Student: The target is a phage protein: MNNTIENVKITKTFLGREDHGILTCYLTVEGYGFGVSIGGYCLDKYDEHKKKRVAFHKSFELIDRILEVAGANSWEELQGKYIRVKSNGFGGRVTKIGNLIKDDWLDFDTFFKEETDE

The starting nanobody, numbered sequentially, is: EVKLVESGGGLVQPGGSLRLSCAASGSTSPLPLMGWYRQTPGKQRDLVADIFSSGSTHYGDSVKGRFTISRDNTKNTVYLQMNSLKPEDTAVYYCYGVSDDQVIYWGQGTQVTVSS

The two are predicted to dock like this:
């Protein structure tokens, strides 16, 4: 597997409800000569007992980690920040974002595997 | 203001070695991150390797096992030892550094040519 690291600029962000009311977030980033969107991950979960989607206790932690990795104090400050991204190969899906000052990474796949807290 | 000065590029035979150096001036503390990108004609810049002031390193897949990045925080200098060089390593190598306020600085570039 070919893992690549790139230093990229966040050019656009989203945090809100999409597709049938699912809470989601994503970042659009641009590197040298390319652009890609990172995320689109579900931030809520379906509660079988309540028969509806509810907030997931890790959602705020995810937002806080994104802010920390990007060195931003608010979601609105993310646009214009530089971060590092790691993907599964050239042109592959971005799975991690990292800080430019510390070797500190957020792994989106691992984070969502912890989404169930029952 | 941070200024980066590269040295050590040149012409080398396939299988040979080169050592690049990049010294940062204009900063009183070690830069949090220093490293190299390279660019071949007609292609985008690719990350070669970088190293945090803590010593943590990252390498591009094409250079893992052949290149070694290191740094001397007291001299604010980063080094790239390039071994087992191949013709496809031919490129302009750009030093870069990141300041504490996350500003990215670039060196002027140094040519590395691997050719018979």
């Amino acid at each position: 597997m070919n893992n690549t690291i790139e230093n990229v600029k966040i050019t656009k962000t989203f945090l809100g409800r999409e597709d049938h009311g699912i809470l989601t977030c994503y970042l659009t980033v641009e590197g040298y000569g390319f652009g890609v969107s990172i995320g689109g991950y579900c931030l809520d979960k379906y509660d079988e007992h309540k028969k509806k989607r509810v907030a997931f206790h890790k959602s705020f932690e995810l937002i806080d980690r994104i802010l920390e990795v990007a060195g931003a104090n608010s979601w609105e400050e993310l646009q214009g920040k530089y971060i590092r991204v790691k993907s599964n190969g050239f042109g592959g899906r971005v799975t991690k974002i990292g800080n430019l000052i510390k070797d500190d990474w957020l792994d989106f796949d691992t984070f969502f595997k912890e989404e169930t807290d029952e | 203001e941070v200024k980066l000065v590269e040295s050590g590029g040149g012409l080398v035979q396939p299988g040979g070695s080169l050592r690049l150096s990049c010294a940062a001036s204009g900063s009183t503390s070690p830069l949090p991150l220093m490293g190299w990108y390279r660019q071949t004609p007609g292609k985008q810049r690719d990350l070669v390797a970088d190293i945090f002031s803590s010593g943590s390193t990252h390498y591009g897949d094409s250079v893992k096992g052949r290149f070694t990045i290191s740094r001397d925080n007291t001299k604010n200098t980063v080094y790239l030892q390039m071994n087992s060089l191949k013709p496809e390593d031919t490129a302009v190598y750009y030093c870069y550094g990141v300041s504490d306020d996350q500003v990215i600085y670039w060196g002027q570039g140094t040519q590395v040519t691997v050719s018979s």

Tutor: All structures and effects on binding here are computed, not measured.

Student: Describe the change in predicted affinity from mutating the binder's phenylalanine 52 to threonine.

Tutor: Predicted affinity falls sharply. In CDR2, Phe52 lies against target Arg84 and Leu100 through Asp103. Threonine, probably too small to span that patch, leaves no reliable pose.

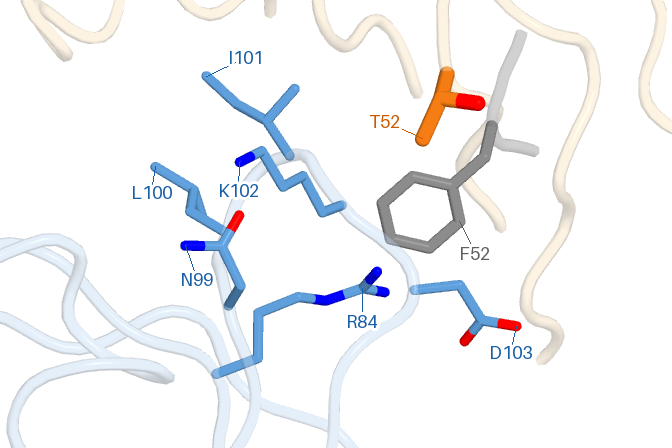
Phenylalanine 52 (gray) to threonine (orange), with target residues including Arg84 and Ile101 in blue. Throughout, dashed lines are the polar contacts of just the one model drawn; only those that persist from model to model count as bonds in the text.

Student: How do phenylalanine 52 to glycine, tyrosine 96 to phenylalanine and valine 98 to alanine affect the favourability of binding?

Tutor: It is predicted to go down, with no dependable pose. Position 52 loses its ring and CDR3 its hydrogen bond to target Asn7; either could matter.

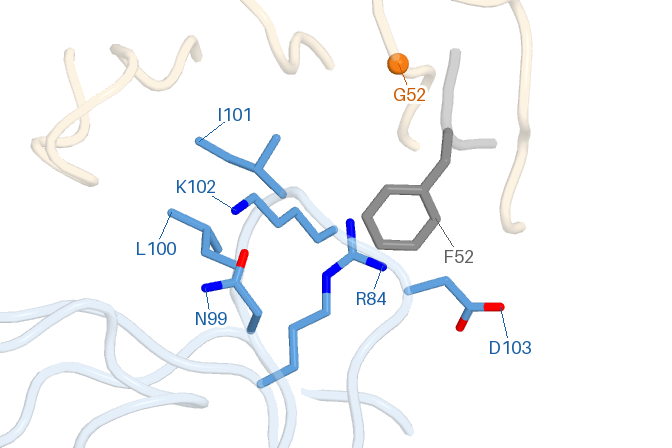
Phenylalanine 52 to glycine, near target Arg84 and Ile101.

Student: With serine 54 to glutamate, aspartate 100 to glutamate and glutamine 102 to tryptophan, should we expect improvement?

Tutor: Yes, improvement is expected, making this the best design so far. In CDR3, Gln102 meets only target Ile101, whereas Trp102 also covers Ala70, Gly71, Asn99 and Leu100. Binder Glu100 only grazes the target, and Glu54 approaches its like-charged Asp103, so the broad ring is the likeliest contributor.

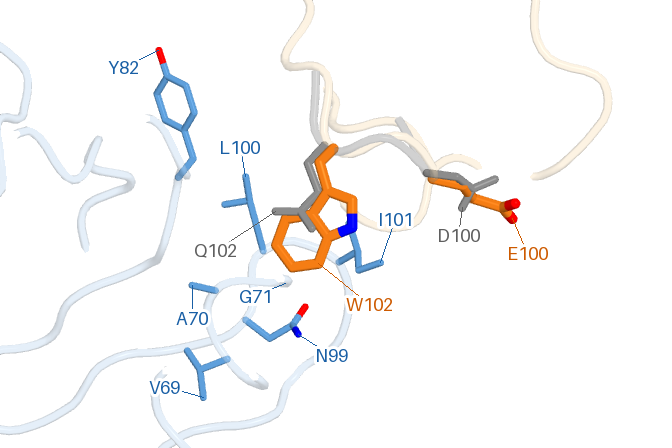
Glutamine 102 to tryptophan and aspartate 100 to glutamate, near target Ala70 and Ile101.

Student: What does isoleucine 104 to tryptophan do to predicted affinity?

Tutor: It falls. This CDR3 position keeps target Tyr82 and Leu100 and adds Asn7, but binder Tyr37 rearranges its hydrogen bonds and Val98 loses target Leu100. The bulk may displace its neighbours.

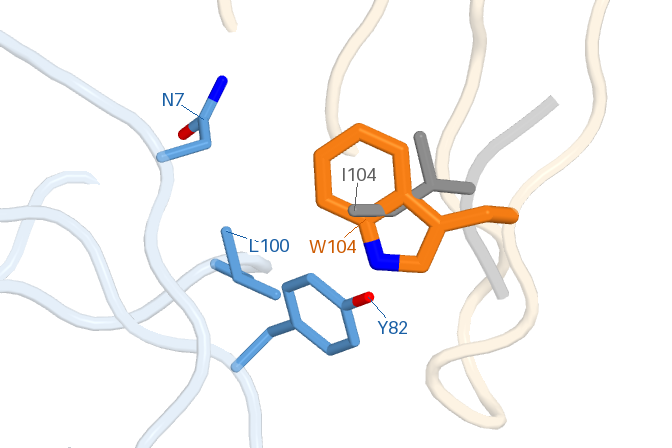
Isoleucine 104 to tryptophan, near target Asn7, Tyr82 and Leu100.

Student: How does binding respond to threonine 28 to asparagine, histidine 58 to asparagine and tryptophan 102 to glutamine?

Tutor: Its computed favourability drops steeply. Position 58, in CDR2, keeps target Ile5 but loses Trp105 and a hydrogen bond to Asp103. Position 102 retains only target Ile101, while 28 has no stable contact either way.

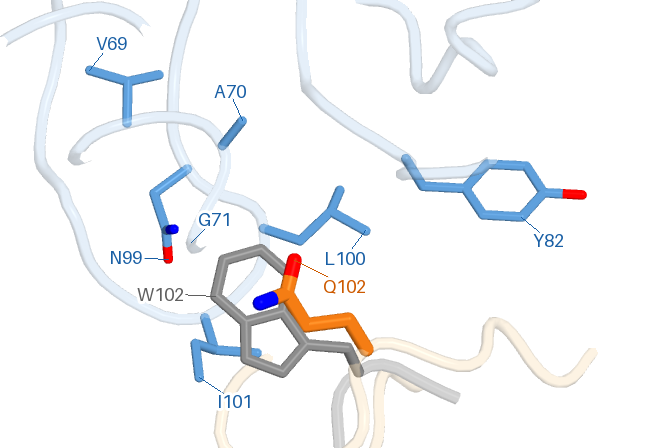
Tryptophan 102 to glutamine, near target Ala70 and Ile101.

Student: Should proline 32 to leucine with phenylalanine 52 to isoleucine help?

Tutor: No, expect a large decline. Pro32, in CDR1, and Phe52 both rest on target Ile101, and the variant cannot be placed confidently. Hydrophobicity alone may not suffice at 52.

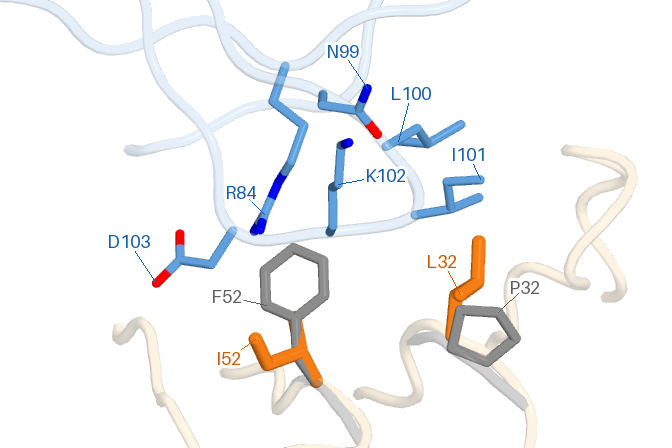
Phenylalanine 52 to isoleucine and proline 32 to leucine, overlaid on the earlier pose near target Ile101.

Student: Describe the effect of aspartate 50 to threonine with phenylalanine 52 to tyrosine.

Tutor: Predicted affinity falls greatly, and the pose is uncertain. Threonine cannot form Asp50's salt bridge from CDR2 to target Arg84, though tyrosine's added hydroxyl could also hurt.

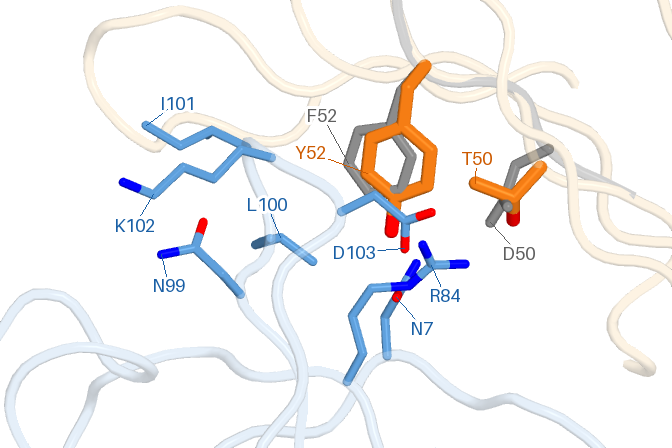
Phenylalanine 52 to tyrosine and aspartate 50 to threonine, overlaid on the earlier pose near target Arg84.

Student: How is favourability affected by proline 32 to lysine, glutamate 54 to histidine and tryptophan 102 to serine?

Tutor: It goes far down in the prediction, without a trustworthy pose. Removing the negative charge near target Asp103 apparently cannot offset replacing two rings that cover target Ile101.

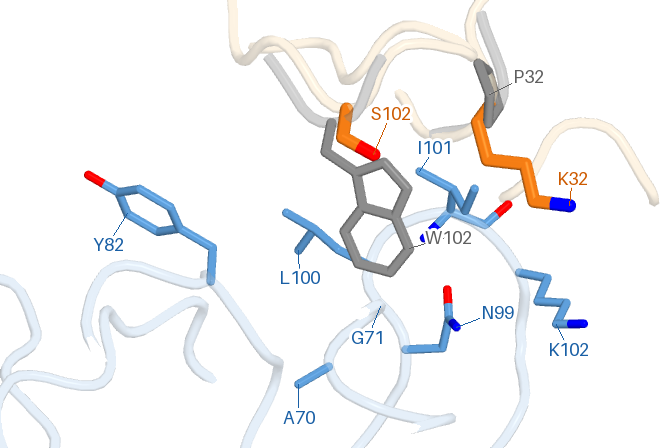
Tryptophan 102 to serine and proline 32 to lysine, overlaid on the earlier pose near target Ile101.

Student: Would serine 56 to threonine with histidine 58 to serine improve the binder?

Tutor: No, expect a steep decline. Both CDR2 positions lose hydrogen bonds to target Asp103. The short Ser58 also loses target Trp105 and merely brushes Ile5 and Arg84.

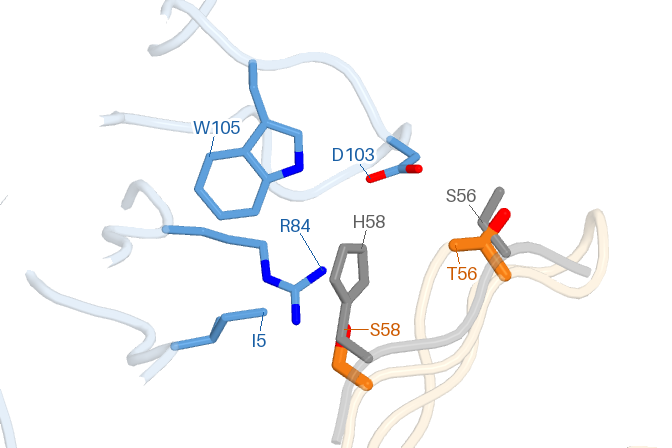
Histidine 58 to serine and serine 56 to threonine, near target Ile5 and Asp103.

Student: What follows from leucine 33 to phenylalanine, aspartate 50 to leucine and serine 56 to aspartate?

Tutor: Predicted affinity plunges, and no convincing pose emerges. Leucine cannot pair with target Arg84, and binder Asp56 might repel target Asp103. The larger CDR1 residue's share is unknown.

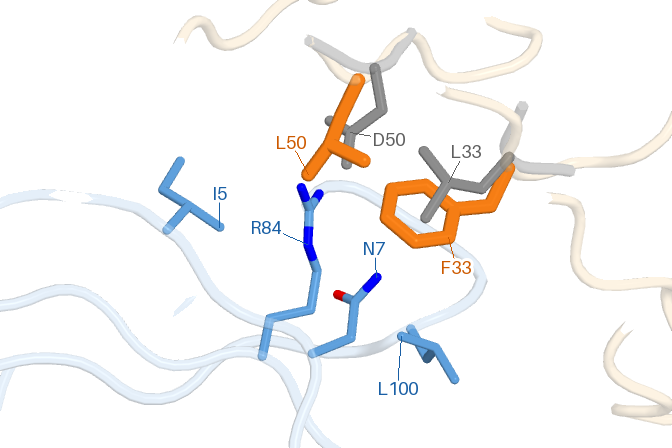
Leucine 33 to phenylalanine and aspartate 50 to leucine, overlaid on the earlier pose near target Arg84.

Student: How favourable is binding after aspartate 50 to arginine, phenylalanine 52 to glutamine and tyrosine 96 to tryptophan?

Tutor: Far less so, as modelled, with the pose unresolved. Arginine plausibly repels target Arg84, but the ring at 52 and the tyrosine bonding to target Asn7 disappear too.

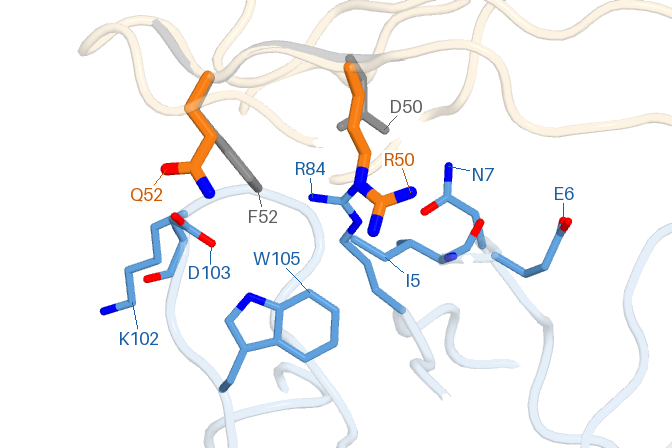
Phenylalanine 52 to glutamine and aspartate 50 to arginine, overlaid on the earlier pose near target Arg84.

Student: Should we expect gains from proline 32 to alanine and serine 53 to isoleucine?

Tutor: No, expect no meaningful change, so neither is kept. Ala32 still meets target Ile101, and position 53 has no lasting contact. Binder Tyr37 loses its hydrogen bond to target Glu6 without evident cost.

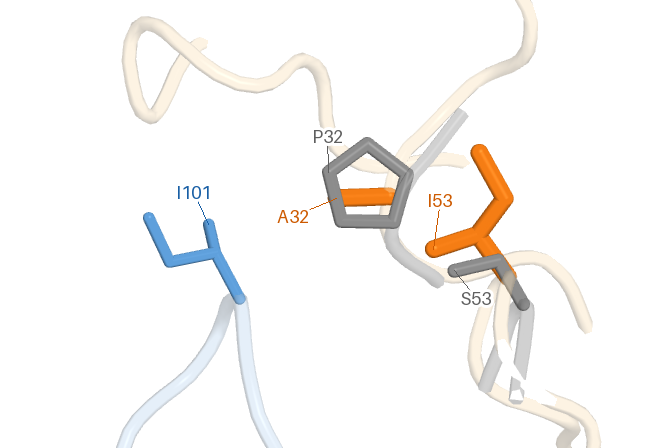
Proline 32 to alanine and serine 53 to isoleucine, with target Ile101.

Student: Describe the step combining threonine 28 to serine, serine 53 to threonine and tryptophan 102 to glutamine.

Tutor: Predicted affinity falls. Gln102 only skims the patch tryptophan covers, and binder Ile104 loses target Leu100. Positions 28 and 53 make no stable contacts, which points to the missing ring.

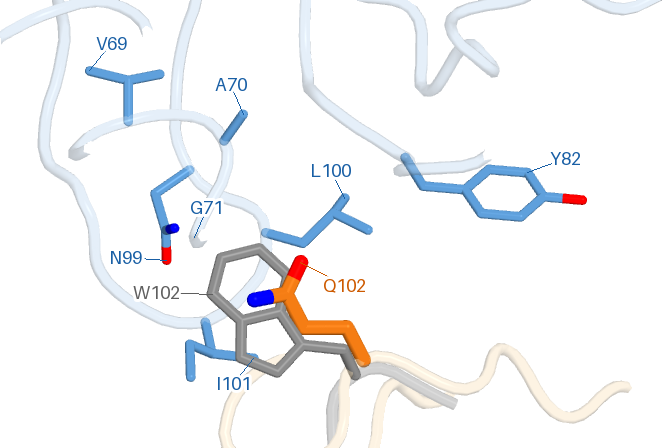
Tryptophan 102 to glutamine, near target Gly71 and Leu100.

Student: How do serine 99 to leucine and tryptophan 102 to histidine affect favourability?

Tutor: It is predicted to go down. Binder position 99 still only grazes target Ile101, which becomes His102's sole packing partner. The smaller ring seems to lack the reach.

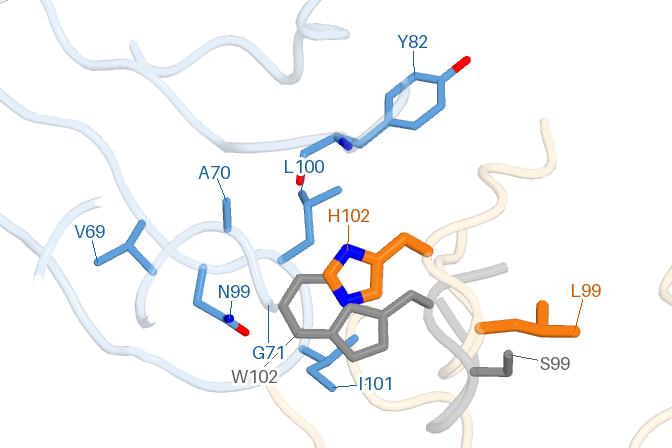
Tryptophan 102 to histidine and serine 99 to leucine, near target Ile101.

Student: Would phenylalanine 52 to valine, histidine 58 to aspartate and tyrosine 96 to asparagine help?

Tutor: No, expect a large decline, with no credible pose. Three contacting rings vanish together, and Asp58 may repel target Asp103.

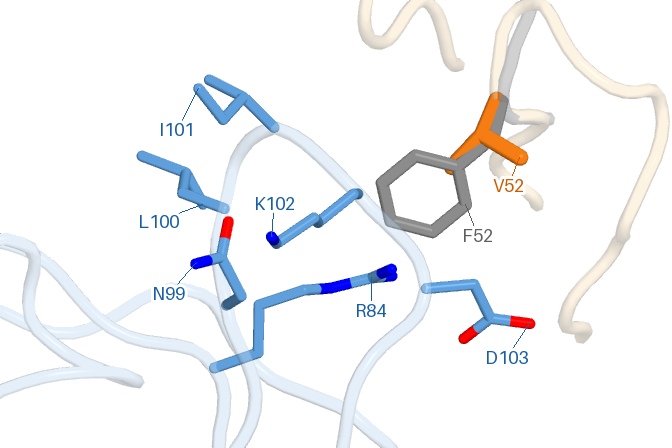
Phenylalanine 52 to valine, overlaid on the earlier pose near target Arg84 and Asp103.

Student: Describe the effect of histidine 58 to tyrosine.

Tutor: Predicted affinity rises, giving a new best design so far. Histidine contacts target Ile5, Asp103 and Trp105; tyrosine lies against Ile5 and hydrogen-bonds to its backbone. That longer reach may outweigh losses such as binder Ile104's contact with target Leu100.

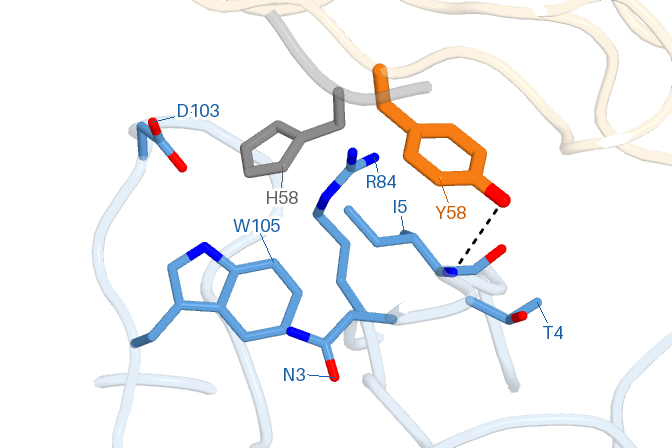
Histidine 58 to tyrosine, near target Ile5, Asp103 and Trp105.

Student: How do serine 56 to asparagine and threonine 57 to alanine affect favourability?

Tutor: It is predicted to go up, and both mutations stay. Local contacts don't explain why: Asn56 hydrogen-bonds to target Asp103 as serine does, and 57 has no steady partner. Elsewhere, binder Leu47 and Asp50 gain hydrogen bonds to target Asn3 and Asn7 respectively, while Tyr58 gains target Lys86 but loses its backbone bond to Ile5.

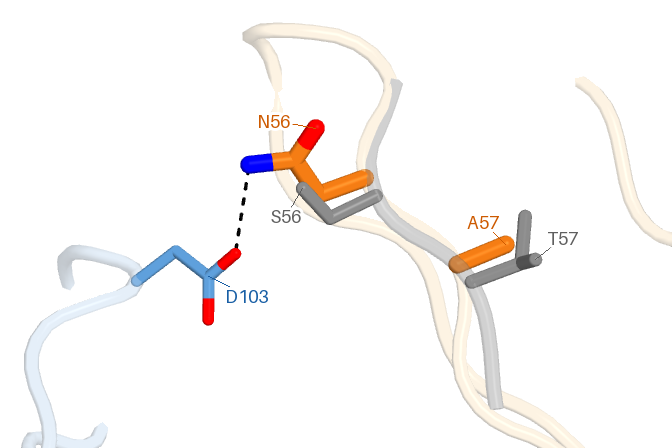
Serine 56 to asparagine and threonine 57 to alanine, with target Asp103.

Student: Which design is best overall?

Tutor: The one carrying Glu54, Asn56, Ala57, Tyr58, Glu100 and Trp102, predicted to bind far better than the start: EVKLVESGGGLVQPGGSLRLSCAASGSTSPLPLMGWYRQTPGKQRDLVADIFSEGNAYYGDSVKGRFTISRDNTKNTVYLQMNSLKPEDTAVYYCYGVSEDWVIYWGQGTQVTVSS

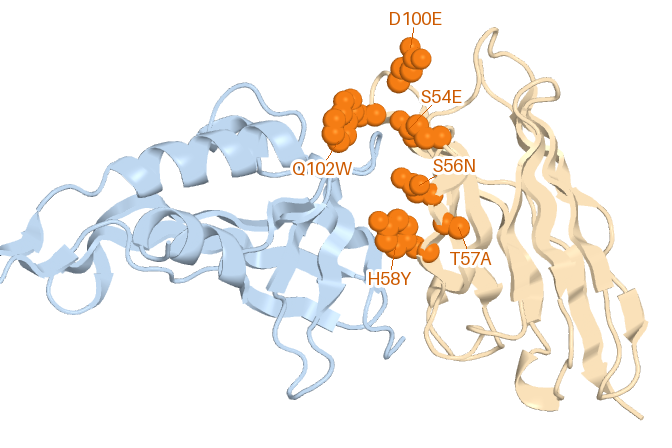
The final complex, target pale blue and binder pale orange, with mutated side chains as orange spheres.

Student: What does this target want from a binder?

Tutor: The predictions favour phenylalanine at 52 against target Arg84 and the Ile101 loop, aspartate at 50 pairing with that arginine, and tryptophan at 102 spanning target Ala70 to Ile101. They favour a hydrogen-bonding side chain at 56 for target Asp103, and tyrosine at 58, which in the final model meets target Ile5, Lys86, Asp103 and Trp105. Binder Tyr96 bonds to target Asn7, though, like Asp50, it is never changed alone.

They disfavour shrinking 52, 58 or 102 and putting tryptophan at 104. Less certainly, since those mutations come in combinations, they warn against a positive charge at 50 or a negative one at 56 or 58.